Engineer: The target is a bacterial GCN5-related N-acetyltransferase: MILKNNLQICKATNDDLPDLINLLQSLFTIEQDFTFNEKKHEEGIILLINNKSSEVILVKFENEVIGMITIQKIISTVMGTKVGLIEDFIIKDDYRDLGVGTYLLEYIKDYAKKHSLTRLQLVCDEDNTTAKEFYTNKKFKRSNLNAWYYTLDK

The starting design is a 68-residue minibinder: NLPAGYRRPSPQIFERIIRILRADTPDPAEFERTRDRLEAAYASGRLYWRFDEDGSIVLASDDDELLR

Co-folded model of the target and the binder:
């Protein structure tokens, strides 16, 4: 039995910040520093919303925000084109494993085609077997590359 | 055994499903018949749900009529 179209994709605005911050909070352990880190994440989301080369995309069910994904369009010299960096791919716990992630990722694949992106790329934790299985099933291939960070202090 | 990608709805989700069914089913007699079938499946623990690739709710049960 099928009930017609009940998910809605929206481009986020600043009015969506409280819901987006709540989704991001689901990724963090609870400590006193979280309130300060929360403000940094809010500033980051505002930067993405206001950046012409990026999108903050949310998915709603009955006007409830139940998930998000962000995409940043960057230049790849190897591809000779723009590519899409996927980050902040989060589905609310009560809605996980129900096809919402697939629905949202298919939107991002169509977005990539419309913007002539030749690759979508992401990183996930080495031990996140659930994410690895999901992306493999969605035809992502694991690269031979590792991420290296140099963190700048004051 | 749950079919892959399906879950049991919570009571809150089931209420939402019935509300959506009412909005999608203008004929009161058809709504009542369908609601009664969904309530029976839910009460027996045999109602499952997911979203499909179009963002539609797919309802399933161990009853073959709901697995179409």
């Amino acid at each position: 039995m099928i009930l017609k179209n009940n998910l809605q994709i929206c481009k986020a605005t600043n009015d969506d910040l409280p819901d987006l911050i709540n989704l991001l909070q689901s990724l963090f352990t609870i400590e006193q520093d979280f309130t300060f880190n929360e403000k940094k994440h809010e500033e980051g989301i505002i930067l993405l919303i206001n950046n012409k080369s990026s999108e903050v995309i949310l998915v709603k069910f009955e006007n409830e925000v139940i998930g998000m994904i962000t995409i940043q369009k960057i230049i790849s010299t190897v591809m000779g084109t723009k590519v899409g960096l996927i980050e902040d791919f989060i589905i609310k716990d009560d809605y996980r494993d129900l096809g919402v992630g697939t629905y949202l990722l298919e939107y991002i694949k169509d977005y990539a085609k419309k913007h002539s992106l030749t690759r979508l790329q992401l990183v996930c934790d080495e031990d996140n077997t659930t994410a690895k299985e999901f992306y493999t099933n969605k035809k992502f291939k694991r690269s031979n590359l590792n991420a290296w960070y140099y963190t700048l202090d004051k | 055994n749950l079919p892959a990608g399906y879950r049991r709805p919570s009571p809150q989700i089931f209420e939402r499903i019935i509300r959506i069914l009412r909005a999608d089913t203008p004929d009161p007699a058809e709504f009542e018949r369908t609601r009664d079938r969904l309530e029976a499946a839910y009460a027996s623990g045999r109602l499952y749900w997911r979203f499909d690739e179009d963002g539609s709710i797919v309802l399933a049960s161990d009853d073959d009529e709901l697995l179409r």

Where do they meet?

Analyst: The target offers an N-terminal stretch, Met1 to Leu7, a hydrophobic patch around Phe61, Tyr95, Leu98 and Val100, and acidic Glu62 and Glu64. The binder's second strand pairs with that stretch, its first strand covers the patch, and its first helix brings arginines to the glutamates. All structures and outcomes here are predictions, with nothing measured in a lab.

Engineer: What do D54E and I57V do in the first round?

Analyst: The design ranks about the same, so the start remains the running best. On the binder's second strand, Val57 keeps isoleucine's backbone hydrogen bond to target Leu3 and its packing against target Leu3, Asn6 and Phe61. Binder loop position 54 only grazes the target with either acid.

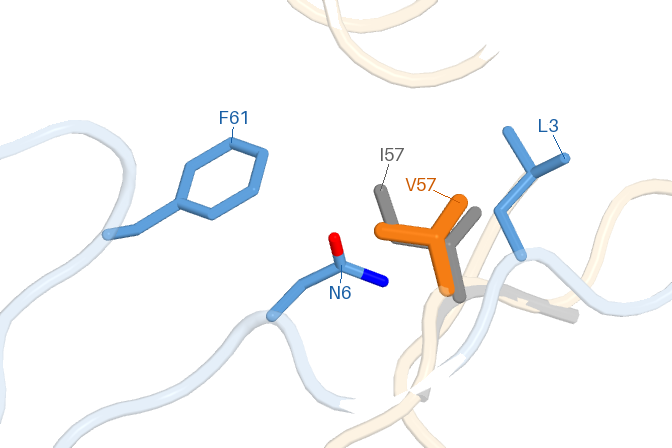
I57V, with the old side chain gray, the new one orange, and target Leu3, Asn6 and Phe61 blue. Here and below, any dashes link polar atoms that lie close in one sampled model; the discussion ignores those that don't recur across predictions.

Engineer: What about R50V with V58Y?

Analyst: That pair is expected to hurt. Binder Val50 rests on target Leu98 as arginine did, and Tyr58 gains packing against target Ile2. However, neighbouring binder Ile57 loses its packing on target Leu3, so the larger ring may disturb the strand's fit.

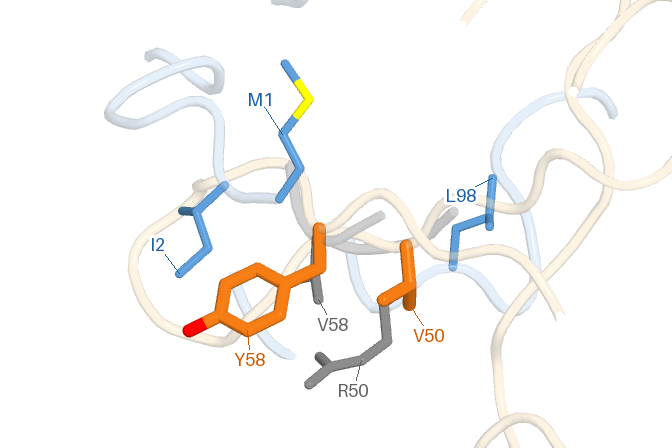
V58Y and R50V with target Met1, Ile2 and Leu98.

Engineer: And R19K, W49L and E53Y?

Analyst: They rank worse. On the binder's first strand, Trp49 spans target Phe61, Tyr95 and Leu98, whereas leucine only brushes the last of these. Binder Lys19 also lacks arginine's salt bridge to target Glu62, while position 53 stays peripheral. Either loss could account for the result.

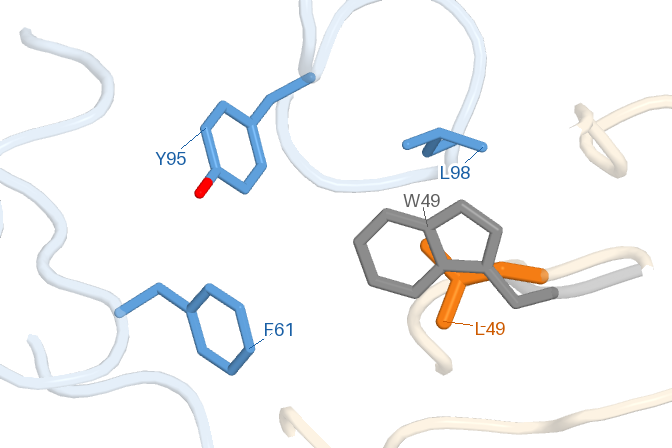
W49L beside target Phe61, Tyr95 and Leu98.

Engineer: How do Y6P, L38S and L59R fare?

Analyst: The design is far less likely to bind, by the model. Binder Leu38 and Leu59 originally cover target Met1, with Leu59 also against target Leu3. The mutant has no reliable placement, so the cause is uncertain: polar replacements may dismantle that hydrophobic cluster, or proline may distort the binder's loop.

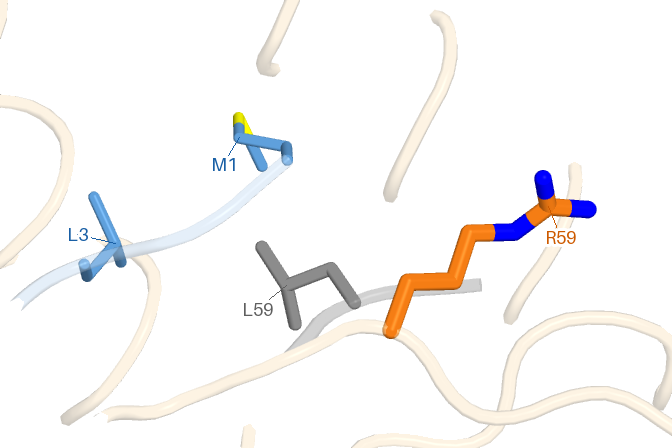
L59R with target Met1 and Leu3.

Engineer: What happens with R7D, R16V and L59W?

Analyst: These rank far worse. Binder Asp7 loses arginine's hydrogen bonds to the backbone of target Asp93, Asp94 and Arg96. Binder Val16 touches target Phe61 but gives up the polar links to target Glu62, Glu64 and Tyr95, and binder Trp59 loses the strand pairing with target Met1. Removing positive charge beside an acidic surface plausibly contributes.

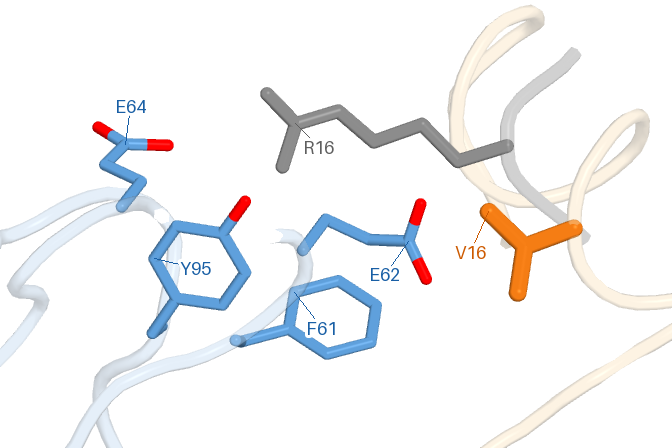
R16V among target Phe61, Glu62, Glu64 and Tyr95.

Engineer: And R7K, I13T and D24N?

Analyst: The ranking hardly moves. In the binder's loop, Lys7 still reaches the target's Arg96 backbone and Leu98. In its first helix, Thr13 lets go of target Tyr95, and Asn24 loses only a glancing contact. Those losses appear tolerable in this combination.

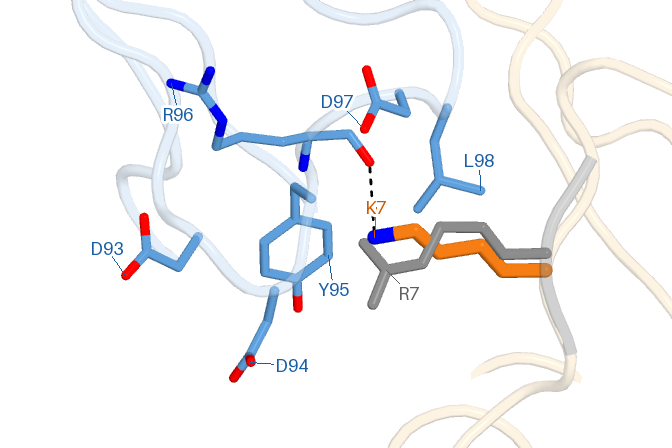
R7K beside target residues Asp93 to Leu98.

Engineer: What comes of I20A and D54E?

Analyst: They rank better, and both enter the running best. In the binder's first helix, Ile20 presses against target Leu3, Asn6, Phe61 and Glu62, while alanine scarcely reaches the surface. Yet binder Leu21 now meets target Leu3, and binder Arg16 gains a hydrogen bond to the target's Phe61 backbone. A smaller residue may let the helix settle. Since D54E stays peripheral and appeared in a neutral round, I20A is the likelier cause, though it is never tested alone.

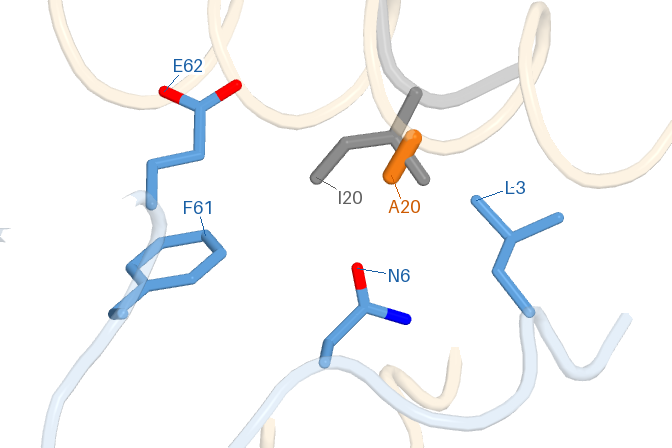
I20A with target Leu3, Asn6, Phe61 and Glu62.

Engineer: On that design, what do R50W and G55N do?

Analyst: They are expected to hurt badly. Binder Trp50 keeps the contact with target Leu98. Binder Gly55 pairs with the backbone of target Asn6 and Leu7; asparagine shifts that pairing to target Asn5 and Asn6 and adds contacts with target Leu7 and Tyr103. Meanwhile, binder Arg16 loses links to target Phe61, Glu62 and Glu64. Accommodating a side chain here may displace the binder despite the local gains.

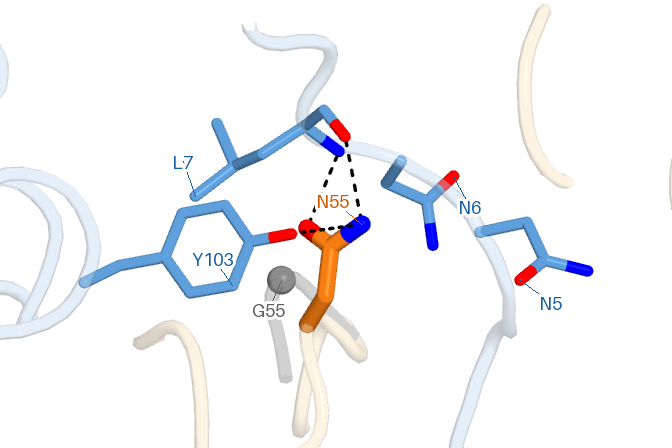
G55N with target Asn5, Asn6, Leu7 and Tyr103.

Engineer: How about R7Y and E54Y?

Analyst: They rank level with the running best, which stays. Binder Tyr7 trades the hydrogen bond to target Arg96 for packing on target Asp97, and still touches target Leu98. Binder position 54 remains at the margin even with a ring.

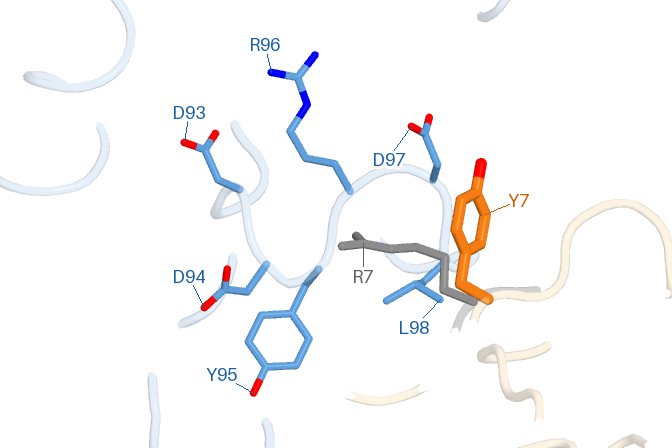
R7Y alongside target residues Asp93 to Leu98.

Engineer: And E54M, S56W and L67F?

Analyst: By the model, binding becomes much less likely. Binder Ser56 lies against target Lys4 within the paired strand, while positions 54 and 67 contribute little directly. Tryptophan may be too bulky there, but no dependable complex emerges to confirm it.

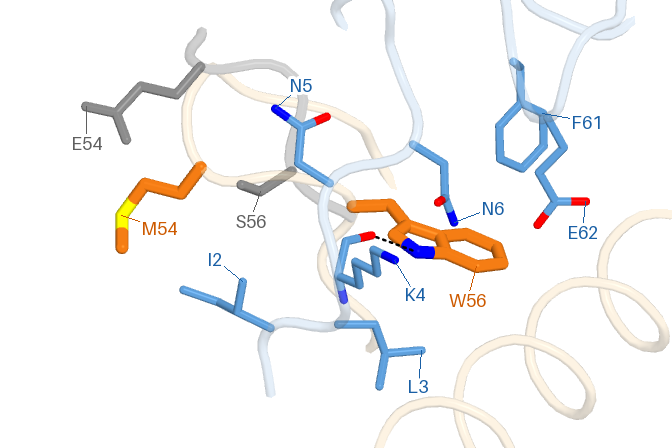
S56W and E54M with target Ile2 to Asn6, Phe61 and Glu62.

Engineer: What follows from I13T, F51Y and D52L?

Analyst: The design ranks far worse, and its position on the target is uncertain. Binder Phe51 normally sits among target Leu7, Phe61 and Val100, where a hydroxyl could be costly to bury. I13T was tolerated earlier, but replacing binder Asp52, which hardly contacts the target, might also upset the binder's hairpin.

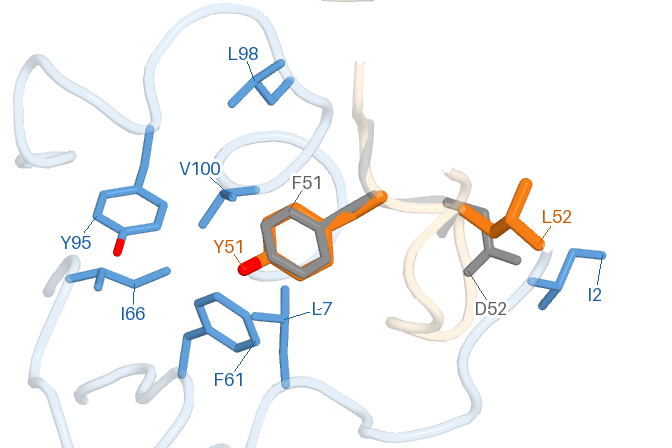
F51Y and D52L with target residues including Leu7, Phe61 and Val100.

Engineer: What about I13V with F51L?

Analyst: This also ranks far worse. Binder Leu51 retains target Leu7 but loses target Phe61, Val100 and the backbone bond to target Leu98, suggesting that leucine cannot fill the ring's space. Binder Val13 adds contact with target Asp94, and binder Arg16 loses polar links, so the blame may be shared.

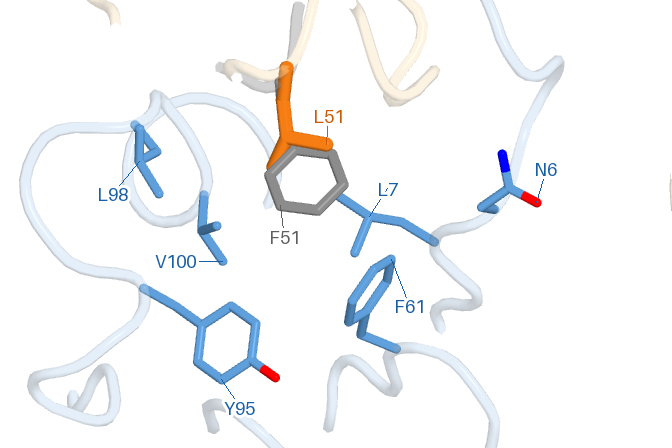
F51L with target Asn6, Leu7, Phe61, Tyr95, Leu98 and Val100.

Engineer: And I13Y with L21I?

Analyst: These first-helix mutations are expected to hurt greatly. Binder Tyr13 keeps target Tyr95 and adds a hydrogen bond to target Asp94, while binder Ile21 still meets target Leu3. Binder Trp49 loses its contact with target Tyr95, perhaps through crowding, but the contacts do not readily explain so large a drop.

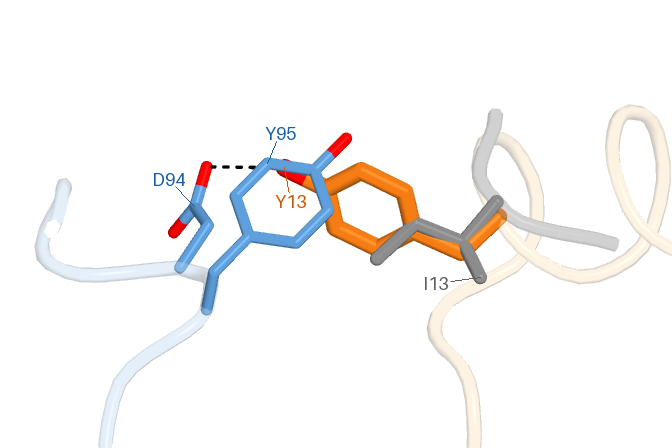
I13Y beside target Asp94 and Tyr95.

Engineer: How does the round with R7K, T34L and S56N go?

Analyst: The design is more likely to bind, by the model, and becomes the running best. Binder Asn56 keeps serine's contact with target Lys4, adds packing on target Ile2 and hydrogen-bonds to the target's Asn5 backbone. Binder Lys7 preserves arginine's contacts, while Leu34 in the second helix eases away from target Met1. Better support for the paired strand is a plausible reason, although no mutation is isolated.

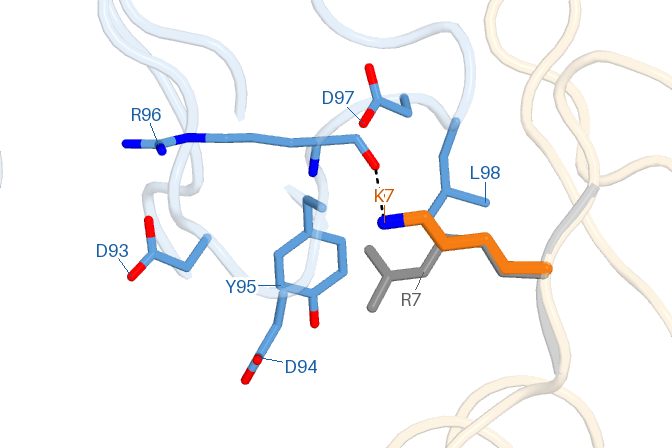
R7K with the target stretch from Asp93 to Leu98.

Engineer: From there, what do A23R, I57L and L67F do?

Analyst: They rank worse. Binder Arg23 forms a salt bridge to target Glu62 where alanine had no stable contact, but binder Arg16 and Arg19 lose theirs, suggesting competition for the same carboxylate. Binder Leu57 keeps isoleucine's partners, and Phe67 gains packing on target Met1.

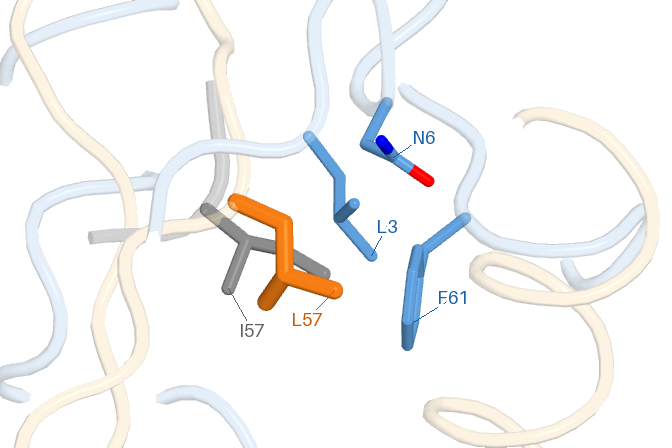
I57L against target Leu3, Asn6 and Phe61.

Engineer: And R16A with I57L?

Analyst: The pair is expected to hurt. Binder Ala16 still touches target Phe61 and Glu62, but cannot form salt bridges with the target's glutamates or a hydrogen bond with its Tyr95. Binder Leu57 retains the local contacts, so the missing arginine seems the stronger explanation.

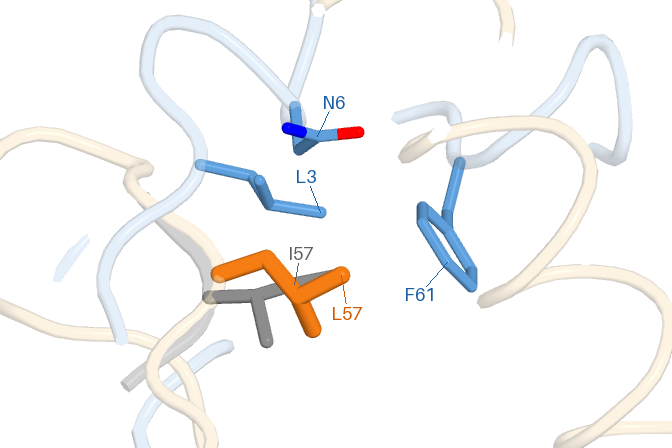
I57L beside target Leu3, Asn6 and Phe61.

Engineer: What about I13V with A23R?

Analyst: Binding is far less likely, by the model. Binder Arg23 again takes target Glu62 from binder Arg16 and Arg19. Binder Val13 adds contact with target Asp94, and Arg16 loses its hydrogen bond to target Tyr95. Both changes also accompanied I13V before, hinting that valine shifts the helix.

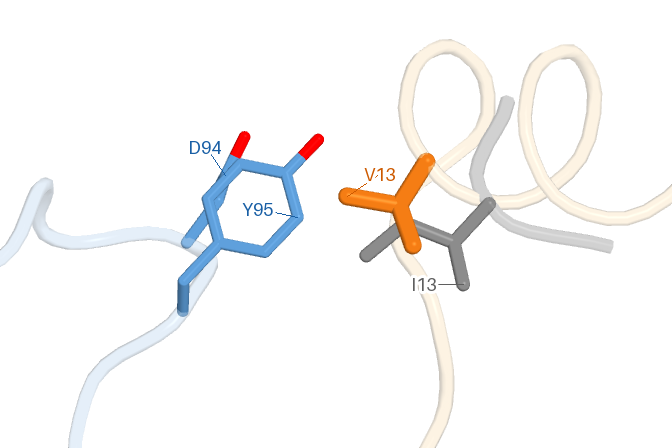
I13V with target Asp94 and Tyr95.

Engineer: And A23R with I57L?

Analyst: That ranks worse, as it did with L67F included, so L67F is not needed for the decline. Binder Leu57 keeps the strand contacts, while Arg23 again replaces the binder's other arginines at target Glu62. Binder Asp24 also loses its hydrogen bond to the target's Lys4 backbone.

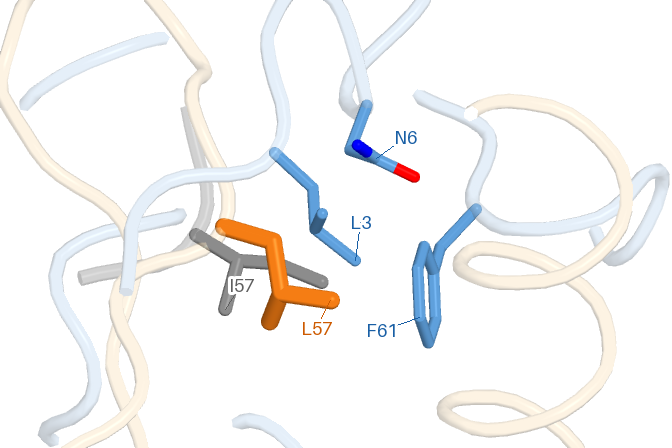
I57L with target Leu3, Asn6 and Phe61.

Engineer: What do R46L, W49F and I57L give?

Analyst: They rank about the same, leaving the running best unchanged. Binder position 46 stays off the interface, Leu57 keeps its contacts, and Phe49 holds target Tyr95 and Leu98 while losing target Phe61. A smaller ring appears adequate, and the tolerance of I57L points toward its partners in earlier rounds. However, the salt bridges to target Glu62 vanish here too, so their loss cannot fully explain the A23R results.

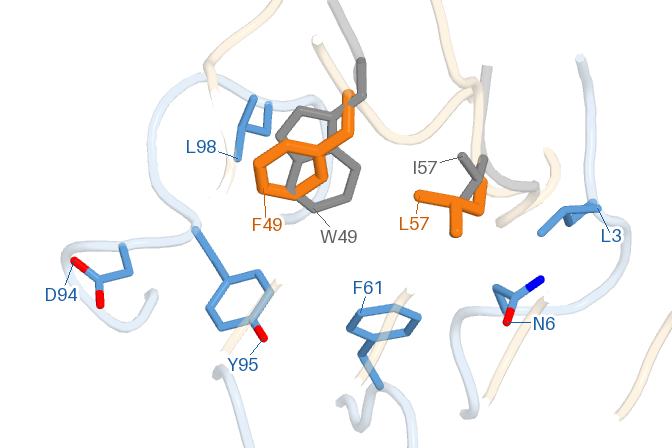
I57L and W49F with target Leu3, Asn6, Phe61, Asp94, Tyr95 and Leu98.

Engineer: Which design is best overall?

Analyst: The one carrying R7K, I20A, T34L, D54E and S56N ranks better than the start and has a confidently predicted interface: NLPAGYKRPSPQIFERIIRALRADTPDPAEFERLRDRLEAAYASGRLYWRFDEEGNIVLASDDDELLR

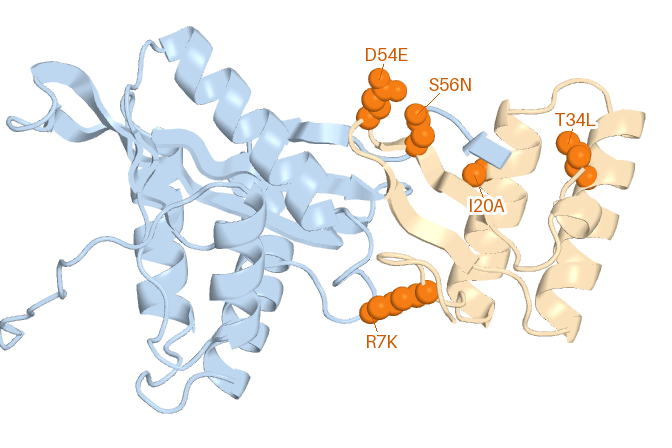
The final complex, with the target pale blue, the binder pale orange and the side chains that differ from the start as orange spheres.

Engineer: What does this target want from a binder?

Analyst: The predictions favor a strand paired with the target's N-terminus, carrying glycine at binder position 55, a modest polar residue such as asparagine at 56, a branched aliphatic residue at 57 and leucine at 59. Over the target's hydrophobic patch, they favor binder Phe51 and an aromatic ring at 49. In the binder's first helix, the preferred combination is Ile13 against target Tyr95, Arg16 facing the glutamates, and a small residue at 20 with Leu21 reaching target Leu3. Binder position 7 accepts arginine, lysine or tyrosine, and 54 appears permissive.

The predictions disfavor designs with added bulk at binder position 55, tryptophan at 56, substitutes for Phe51, valine or tyrosine at 13, loss of Arg16, an extra arginine at 23, or polar replacements for the leucines around target Met1. Because the mutations come in groups, each of these preferences remains an inference.